Designing an antibody against a thioesterase domain-containing protein

A lone tyrosine stands among the lysines, glutamates and aliphatic side chains of this site on the target, a thioesterase domain-containing protein. The binder is an antibody Fv, numbered sequentially along each chain.

Target sequence: MLNSKKIPVKMLSQDAFSSWLGIKILEVEKGRCKVAMTVRKEMLNSMNKAHGGISYSLADTAFGFAANTHGKFAVSIETSINHIEALNEGDYLIAESVIEKVGNKLGFNIVEVKRGDELVALFKGVVYRTNKDWE

Starting antibody: VH: QVQLVQSGAEVKKPGSSVKVSCKASGGTSSSYVFSWVRQAPGQGLEWMGGIDVFEEKTNYAQKFQGRVTITADESTSTAYMELSSLRSEDTAVYYCARADLERGGGPLGYWGRGTLVTVSS VL: DIQMTQSPSTLSASVGDRVTITCRASEGISYGVAWYQQKPGKAPKLLIYKANTLQSGVPSRFSGSRSGTEFTLTISSLQPDDFATYYCQQYYNDVLTFGGGTKVEIK

The two are predicted to dock like this:
Amino acid sequence: MLNSKKIPVKMLSQDAFSSWLGIKILEVEKGRCKVAMTVRKEMLNSMNKAHGGISYSLADTAFGFAANTHGKFAVSIETSINHIEALNEGDYLIAESVIEKVGNKLGFNIVEVKRGDELVALFKGVVYRTNKDWE
Amino acid sequence: QVQLVQSGAEVKKPGSSVKVSCKASGGTSSSYVFSWVRQAPGQGLEWMGGIDVFEEKTNYAQKFQGRVTITADESTSTAYMELSSLRSEDTAVYYCARADLERGGGPLGYWGRGTLVTVSS
Amino acid sequence: DIQMTQSPSTLSASVGDRVTITCRASEGISYGVAWYQQKPGKAPKLLIYKANTLQSGVPSRFSGSRSGTEFTLTISSLQPDDFATYYCQQYYNDVLTFGGGTKVEIK
Repeated sequence: MLNSKKIPVKMLSQDAFSSWLGIKILEVEKGRCKVAMTVRKEMLNSMNKAHGGISYSLADTAFGFAANTHGKFAVSIETSINHIEALNEGDYLIAESVIEKVGNKLGFNIVEVKRGDELVALFKGVVYRTNKDWE
Repeated sequence: QVQLVQSGAEVKKPGSSVKVSCKASGGTSSSYVFSWVRQAPGQGLEWMGGIDVFEEKTNYAQKFQGRVTITADESTSTAYMELSSLRSEDTAVYYCARADLERGGGPLGYWGRGTLVTVSS
Repeated sequence: DIQMTQSPSTLSASVGDRVTITCRASEGISYGVAWYQQKPGKAPKLLIYKANTLQSGVPSRFSGSRSGTEFTLTISSLQPDDFATYYCQQYYNDVLTFGGGTKVEIK
């Protein structure tokens, strides 16, 4: 039986996109995950700011990892993000799941993305919790 | 806040191995990335390798690949560095360090006092 | 492994001088550079990370900058406490590398 706190490690090891982003796991507990990355030059839009998809992808990773720590495969069915601050090359971003509500079939999370102490994006997500267990 | 306590000085003979420990205490539980950095007398800093305990991933500088083994015991918050086939040029102070994950994820914000390893015939 | 070429290896200066130390990376490393100060018999101390961000508690006379793959540590007005050896270090990837160091000596 896979340790529930090790589920995010397995997910990351099998995720070429998150690996390309350079996502690092900082903290895992049941229902909670904290991940980090650094904005690279190839992640910038035409205004020389991080593409909105970058902070979203980091937050989505924290969300998916946290949701799956409960032992059942959980799949995203709805997400939204508010972009609060523009991000620059070299910015070190931390996404942390801060609120979770888990029902029978649905899981709800709020994820904060920060640069230092500054909130730069707010993410909300819903997962469908399947009947399939992580091994 | 975070303190890194290293094992004591060692004197070793050429051809043997040495294992240095580094126990982390204090601070919050978030960082499990340890690095080992050595400094020979009168020389600069040399990163040897590191371990990410959560991801169960080690990385080594190419110079030390095959001679260095870095491990960790998550339950005791202790990292270990073992260097084999010691030579006189391995005489150095061996530092452990941890990343300041709140401030950049990779820079070495916390350092141990160092462990002197002397290799003499 | 990414090479960090640091210059000069030794620098003589007087209190009050503006001191500049440079590092060049062998490839693009974005802002993934840290600077450390080390005094004899002591562990290194982090001064600057992300190329230009001061670590908490570091005096404002220290600053860092990036131009392409070249990185600079500047001490705007050297103080007696600043005579030490300085190292740059890249942490862009998981195989960290240090520059060769710059010893800042009096006079």

All structures and binding effects here are computed, and experiments might show otherwise. Each design is made from and compared with the baseline, the best antibody so far.

What do heavy-chain L101V and G104K do alongside light-chain S30D and Y31N?

Prediction: Computed binding goes down sharply. In the baseline, heavy-chain L101 rests on target L26 and hydrogen-bonds through its backbone to target Y92, while light-chain S30 and Y31 engage target E89. The mutant cannot be placed reliably, leaving the cause open.

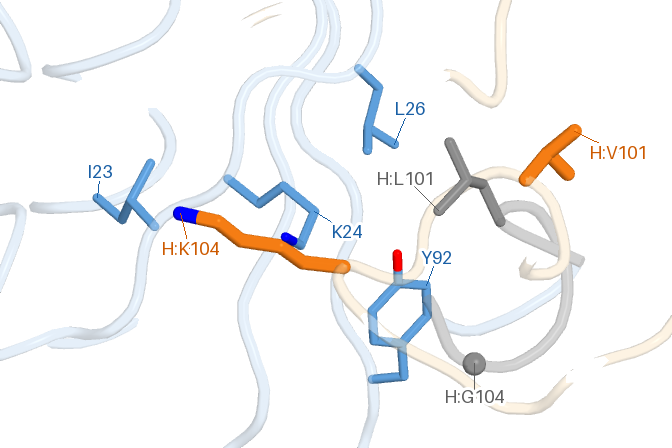
Heavy-chain L101V and G104K are overlaid on the baseline pose, with old side chains gray, new ones orange, and target I23, K24, L26 and Y92 blue. Throughout, dashed lines are the polar contacts of just the one model drawn; the description keeps to bonds found in a majority of the models.

What about heavy-chain S29F and V53I?

Prediction: This design is predicted to bind far more weakly. Heavy-chain S29 only grazes target E27, and heavy-chain V53 has no stable contact. Added bulk may disturb the loops, but no dependable pose shows this.

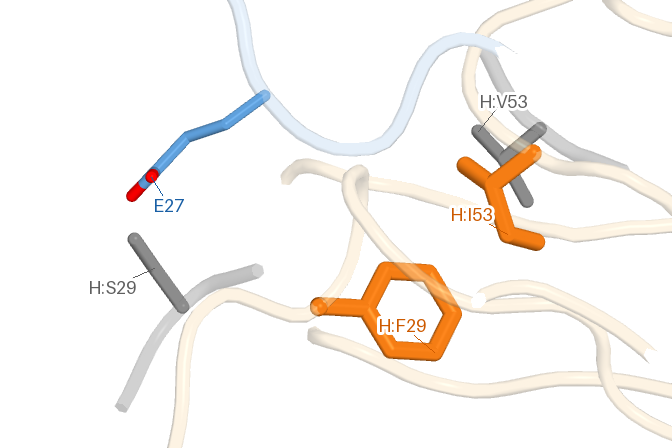
Heavy-chain S29F and V53I are overlaid on the baseline pose near target E27.

How do heavy-chain F54Q, R103G and G104D fare with light-chain Y31W?

Prediction: Predicted affinity falls steeply, and the binding geometry is uncertain. Polar glutamine may be a poor substitute for the ring lying against target I25, though the other mutations also alter residues facing target E89, G90 and Y92.

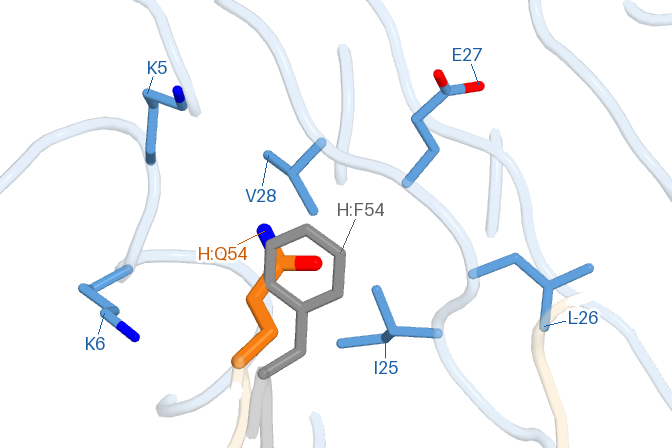
Heavy-chain F54Q is overlaid on the baseline pose near target K6, I25 and V28.

What follows from heavy-chain F34I and G106L?

Prediction: Predicted binding is stronger, and both mutations enter the baseline. Neither position steadily touches the target before or after, suggesting an effect on loop shape. Heavy-chain E102 gains packing against target L26, while heavy-chain D52 and E74 lose salt bridges to target K24 and K6, respectively.

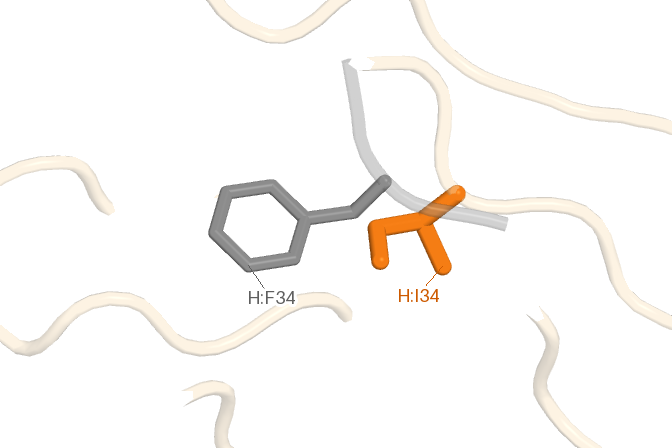
Heavy-chain F34I is shown, with no target residue near enough to draw.

What happens with heavy-chain D52N and light-chain Q55E?

Prediction: Predicted affinity rises, and both are kept. Heavy-chain residue 52 loses its charge but still just brushes target K24, and light-chain residue 55 makes no lasting contact in either form. The contacts do not explain the gain.

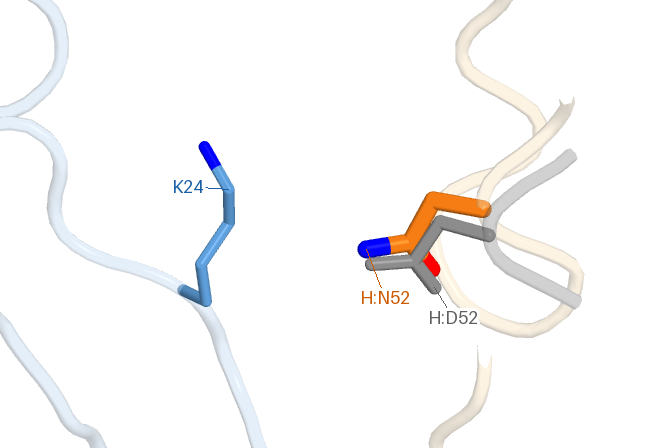
Heavy-chain D52N appears beside target K24.

How does the antibody respond to heavy-chain S31L and F54Y?

Prediction: The pair is predicted to weaken binding greatly. Heavy-chain S31 hydrogen-bonds to the backbone of target I25, and heavy-chain F54 nestles against target V9, I25 and V28. Removing one hydroxyl and adding another beside that greasy patch could both hurt, although the new pose is unresolved.

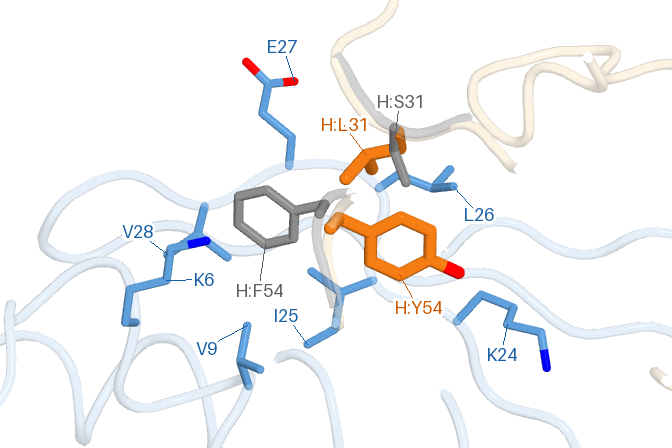
Heavy-chain S31L and F54Y are overlaid on the baseline pose near target V9, I25, L26 and V28.

What if heavy-chain E55K, L101P and G104R join light-chain Y31F?

Prediction: Computed binding goes far down, with no trustworthy pose. The mutations reverse the charge of a residue bonded to the backbone of target I25 and remove a leucine lying against target K24. Extra positive charge near that lysine may contribute.

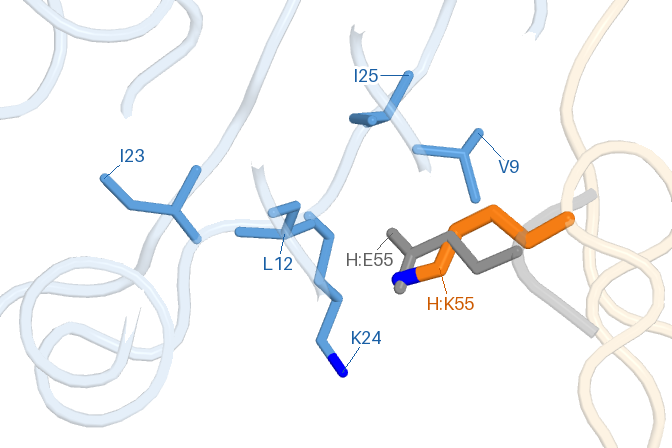
Heavy-chain E55K appears with target V9, L12, K24 and I25.

What comes of heavy-chain G104Y with light-chain K50R?

Prediction: Predicted binding is weaker. The arginine gains packing and a hydrogen bond to the backbone of target G90, while the tyrosine, like the glycine before it, only skims target Y92. Losing glycine's flexibility may outweigh the new contacts.

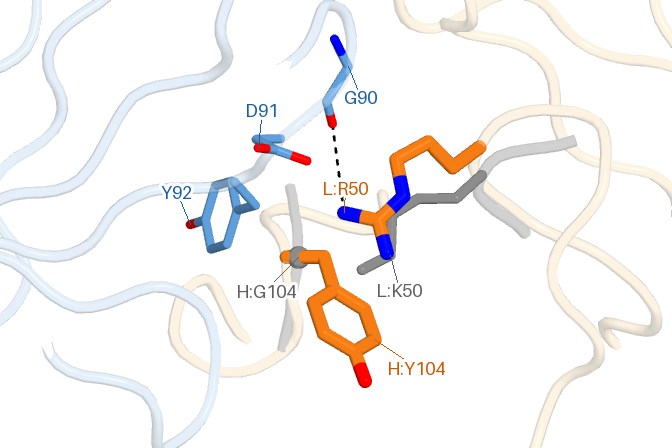
Light-chain K50R and heavy-chain G104Y appear with target G90, D91 and Y92.

How about heavy-chain E55I with light-chain Y31W?

Prediction: Predicted affinity falls a long way. Isoleucine trades the hydrogen bond to the backbone of target I25 for contact with target V9. Tryptophan only grazes target E89, where tyrosine sits snugly. Either loss could matter.

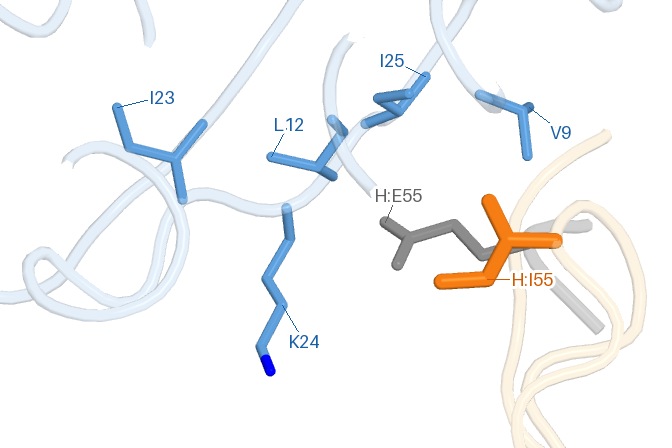
Heavy-chain E55I is shown among target V9, L12 and I25.

What do heavy-chain L101T, G104N and G105D bring with light-chain Y31T?

Prediction: Much weaker binding is predicted, and no clear pose emerges. Threonines may be too short to replace the leucine against target K24 and the tyrosine against target E89. Two flexible glycines near target Y92 also disappear.

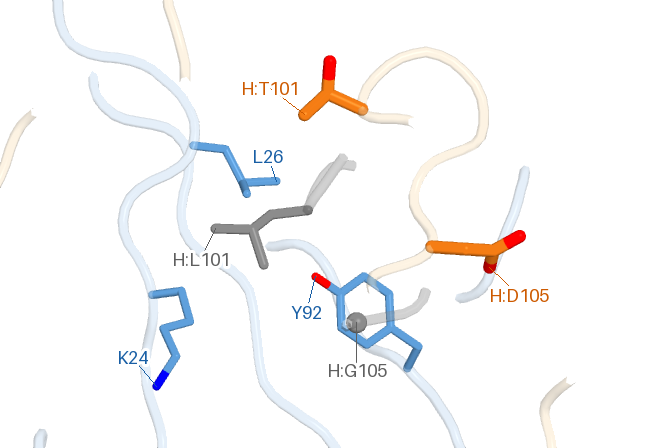
Heavy-chain L101T and G105D are overlaid on the baseline pose near target K24, L26 and Y92.

What is the effect of light-chain S30R and Y92G?

Prediction: Computed binding goes down. The new arginine forms a salt bridge with target E89, but light-chain R66 loses its own, so one bridge merely replaces another. Glycine also gives up the tyrosine's packing against target R40 and hydrogen bond to target E42.

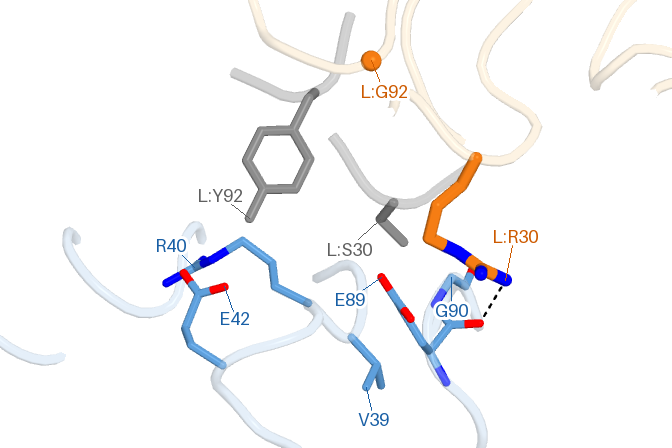
Light-chain S30R and Y92G appear with target R40, E42 and E89.

Where do heavy-chain N52E, F54I, L101V and G104F lead?

Prediction: They are predicted to weaken binding severely. Isoleucine and valine branch close to the backbone and may fit poorly where phenylalanine and leucine meet target I25 and K24. Without a credible pose, this remains conjecture.

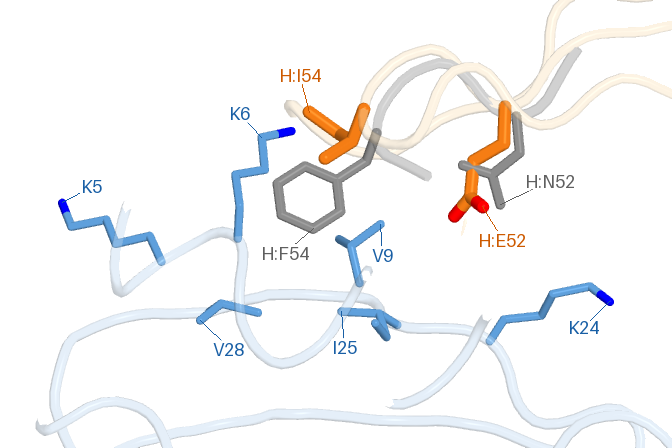
Heavy-chain F54I and N52E are overlaid on the baseline pose near target V9, K24 and I25.

What if heavy-chain S31F, F54T and L101P accompany light-chain Y92D?

Prediction: Predicted affinity falls. Heavy-chain residue 31 and light-chain residue 92 lose their target contacts, and threonine retains only the packing against target I25. Proline keeps the backbone hydrogen bond to target Y92, so that bond does not require leucine.

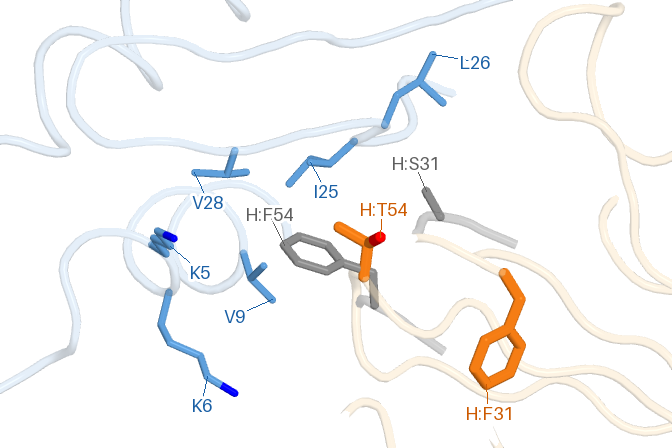
Heavy-chain F54T and S31F appear with target V9, I25, L26 and V28.

How do heavy-chain S31I, L101M and E102F perform with light-chain S30F?

Prediction: Predicted binding is far weaker, with no settled pose. Hydrophobic replacements remove the groups that hydrogen-bond to target I25 and E89 and pair with target K34. That may cost more than is gained by removing heavy-chain E102's charge near the like-charged target E27.

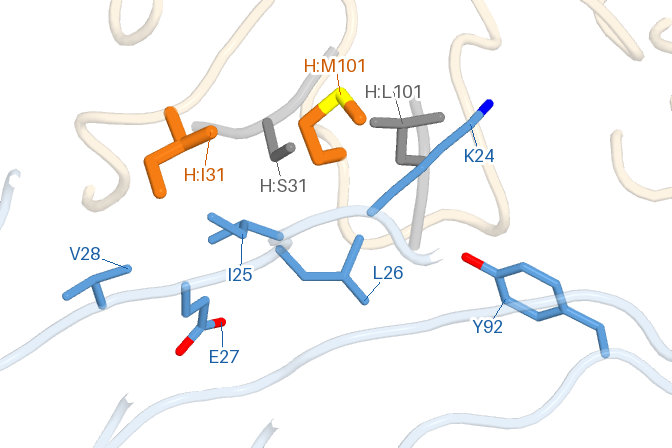
Heavy-chain L101M and S31I appear with target K24, I25, L26 and Y92.

What about heavy-chain F54L and P107I with light-chain V33L and Y92L?

Prediction: This design is predicted to bind more tightly and becomes the baseline. Heavy-chain L54 keeps only the contact with target I25, light-chain L92 lets go of target R40 and E42, and the other two positions still lack steady contacts. Heavy-chain E56 gains a salt bridge to target K6, which may help, although heavy-chain K57 approaches the like-charged target K24. No single mutation can be credited.

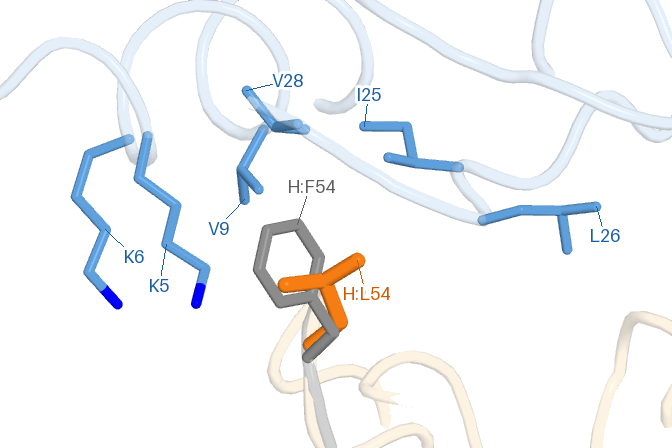
Heavy-chain F54L is shown among target K6, V9, I25 and V28.

What happens when heavy-chain N52D, L54F and I107P and light-chain E55Q restore starting residues?

Prediction: Computed binding goes down heavily, and the pose becomes unreliable. Of the replaced residues, only heavy-chain L54 sits firmly against the target, at I25. All four restored residues occur together in earlier baselines, so their value appears to depend on the surrounding sequence.

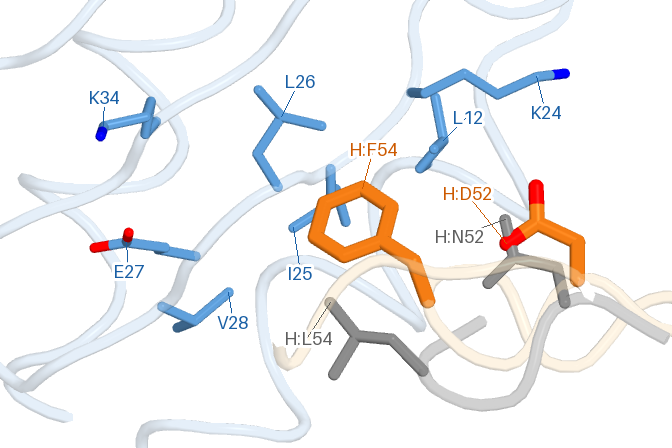
Heavy-chain L54F and N52D are overlaid on the baseline pose near target K24, I25 and V28.

What do heavy-chain S31N and L101P do?

Prediction: Predicted affinity falls sharply. The hydrogen bonds to target I25 and Y92 survive, but the two positions lose their packing against target L26 and K24. New contacts from heavy-chain S30 and E102 to target L26 apparently fail to compensate.

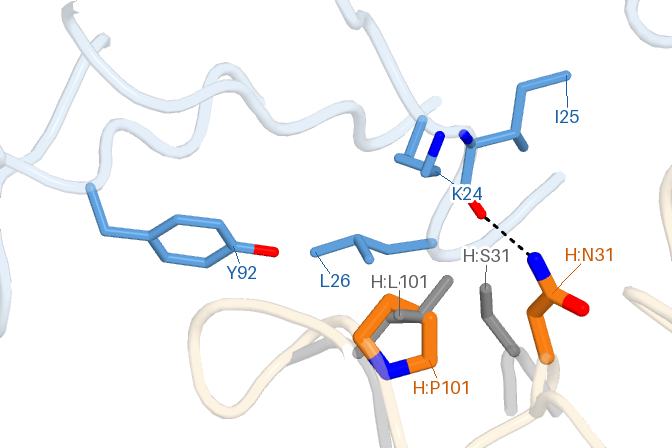
Heavy-chain L101P and S31N appear with target K24, I25, L26 and Y92.

The best design overall carries heavy-chain F34I, D52N, F54L, G106L and P107I with light-chain V33L, Q55E and Y92L. It is predicted to bind far more tightly than the starting antibody, through a confidently modelled interface.

Final antibody: VH: QVQLVQSGAEVKKPGSSVKVSCKASGGTSSSYVISWVRQAPGQGLEWMGGINVLEEKTNYAQKFQGRVTITADESTSTAYMELSSLRSEDTAVYYCARADLERGGLILGYWGRGTLVTVSS VL: DIQMTQSPSTLSASVGDRVTITCRASEGISYGLAWYQQKPGKAPKLLIYKANTLESGVPSRFSGSRSGTEFTLTISSLQPDDFATYYCQQYLNDVLTFGGGTKVEIK

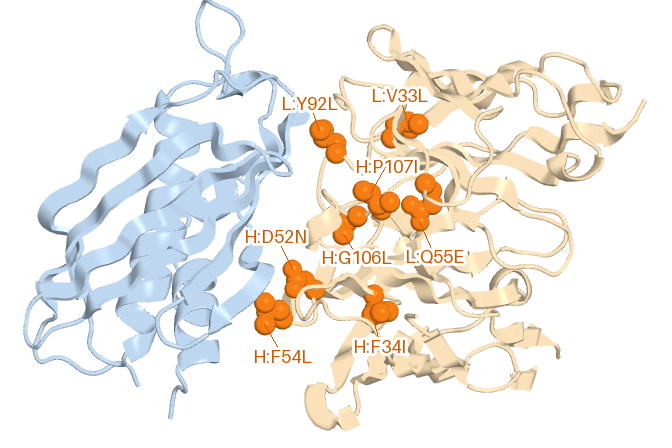
The final complex shows the target in pale blue, the antibody in pale orange and the mutated side chains as orange spheres.

What does this target want from a binder? The predictions favor hydrogen bonds combined with close packing along the target strand from K24 to L26. On the heavy chain, that means a small polar serine at 31 and glutamate at 55 for the backbone of target I25, a hydrophobic leucine at 54 against that same residue, and leucine at 101 reaching target K24 and Y92. Acidic heavy-chain E56 and light-chain D94 pair with target K6 and K24, respectively, while the small light-chain S30 rests against target E89.

The predictions disfavor enlarging heavy-chain S31 or replacing heavy-chain E55, L101, G104 or light-chain Y31, though none of these is changed alone. They do not consistently reward extra contacts, and every gain includes mutations without steady target contact, suggesting that the residues supporting the loops matter too.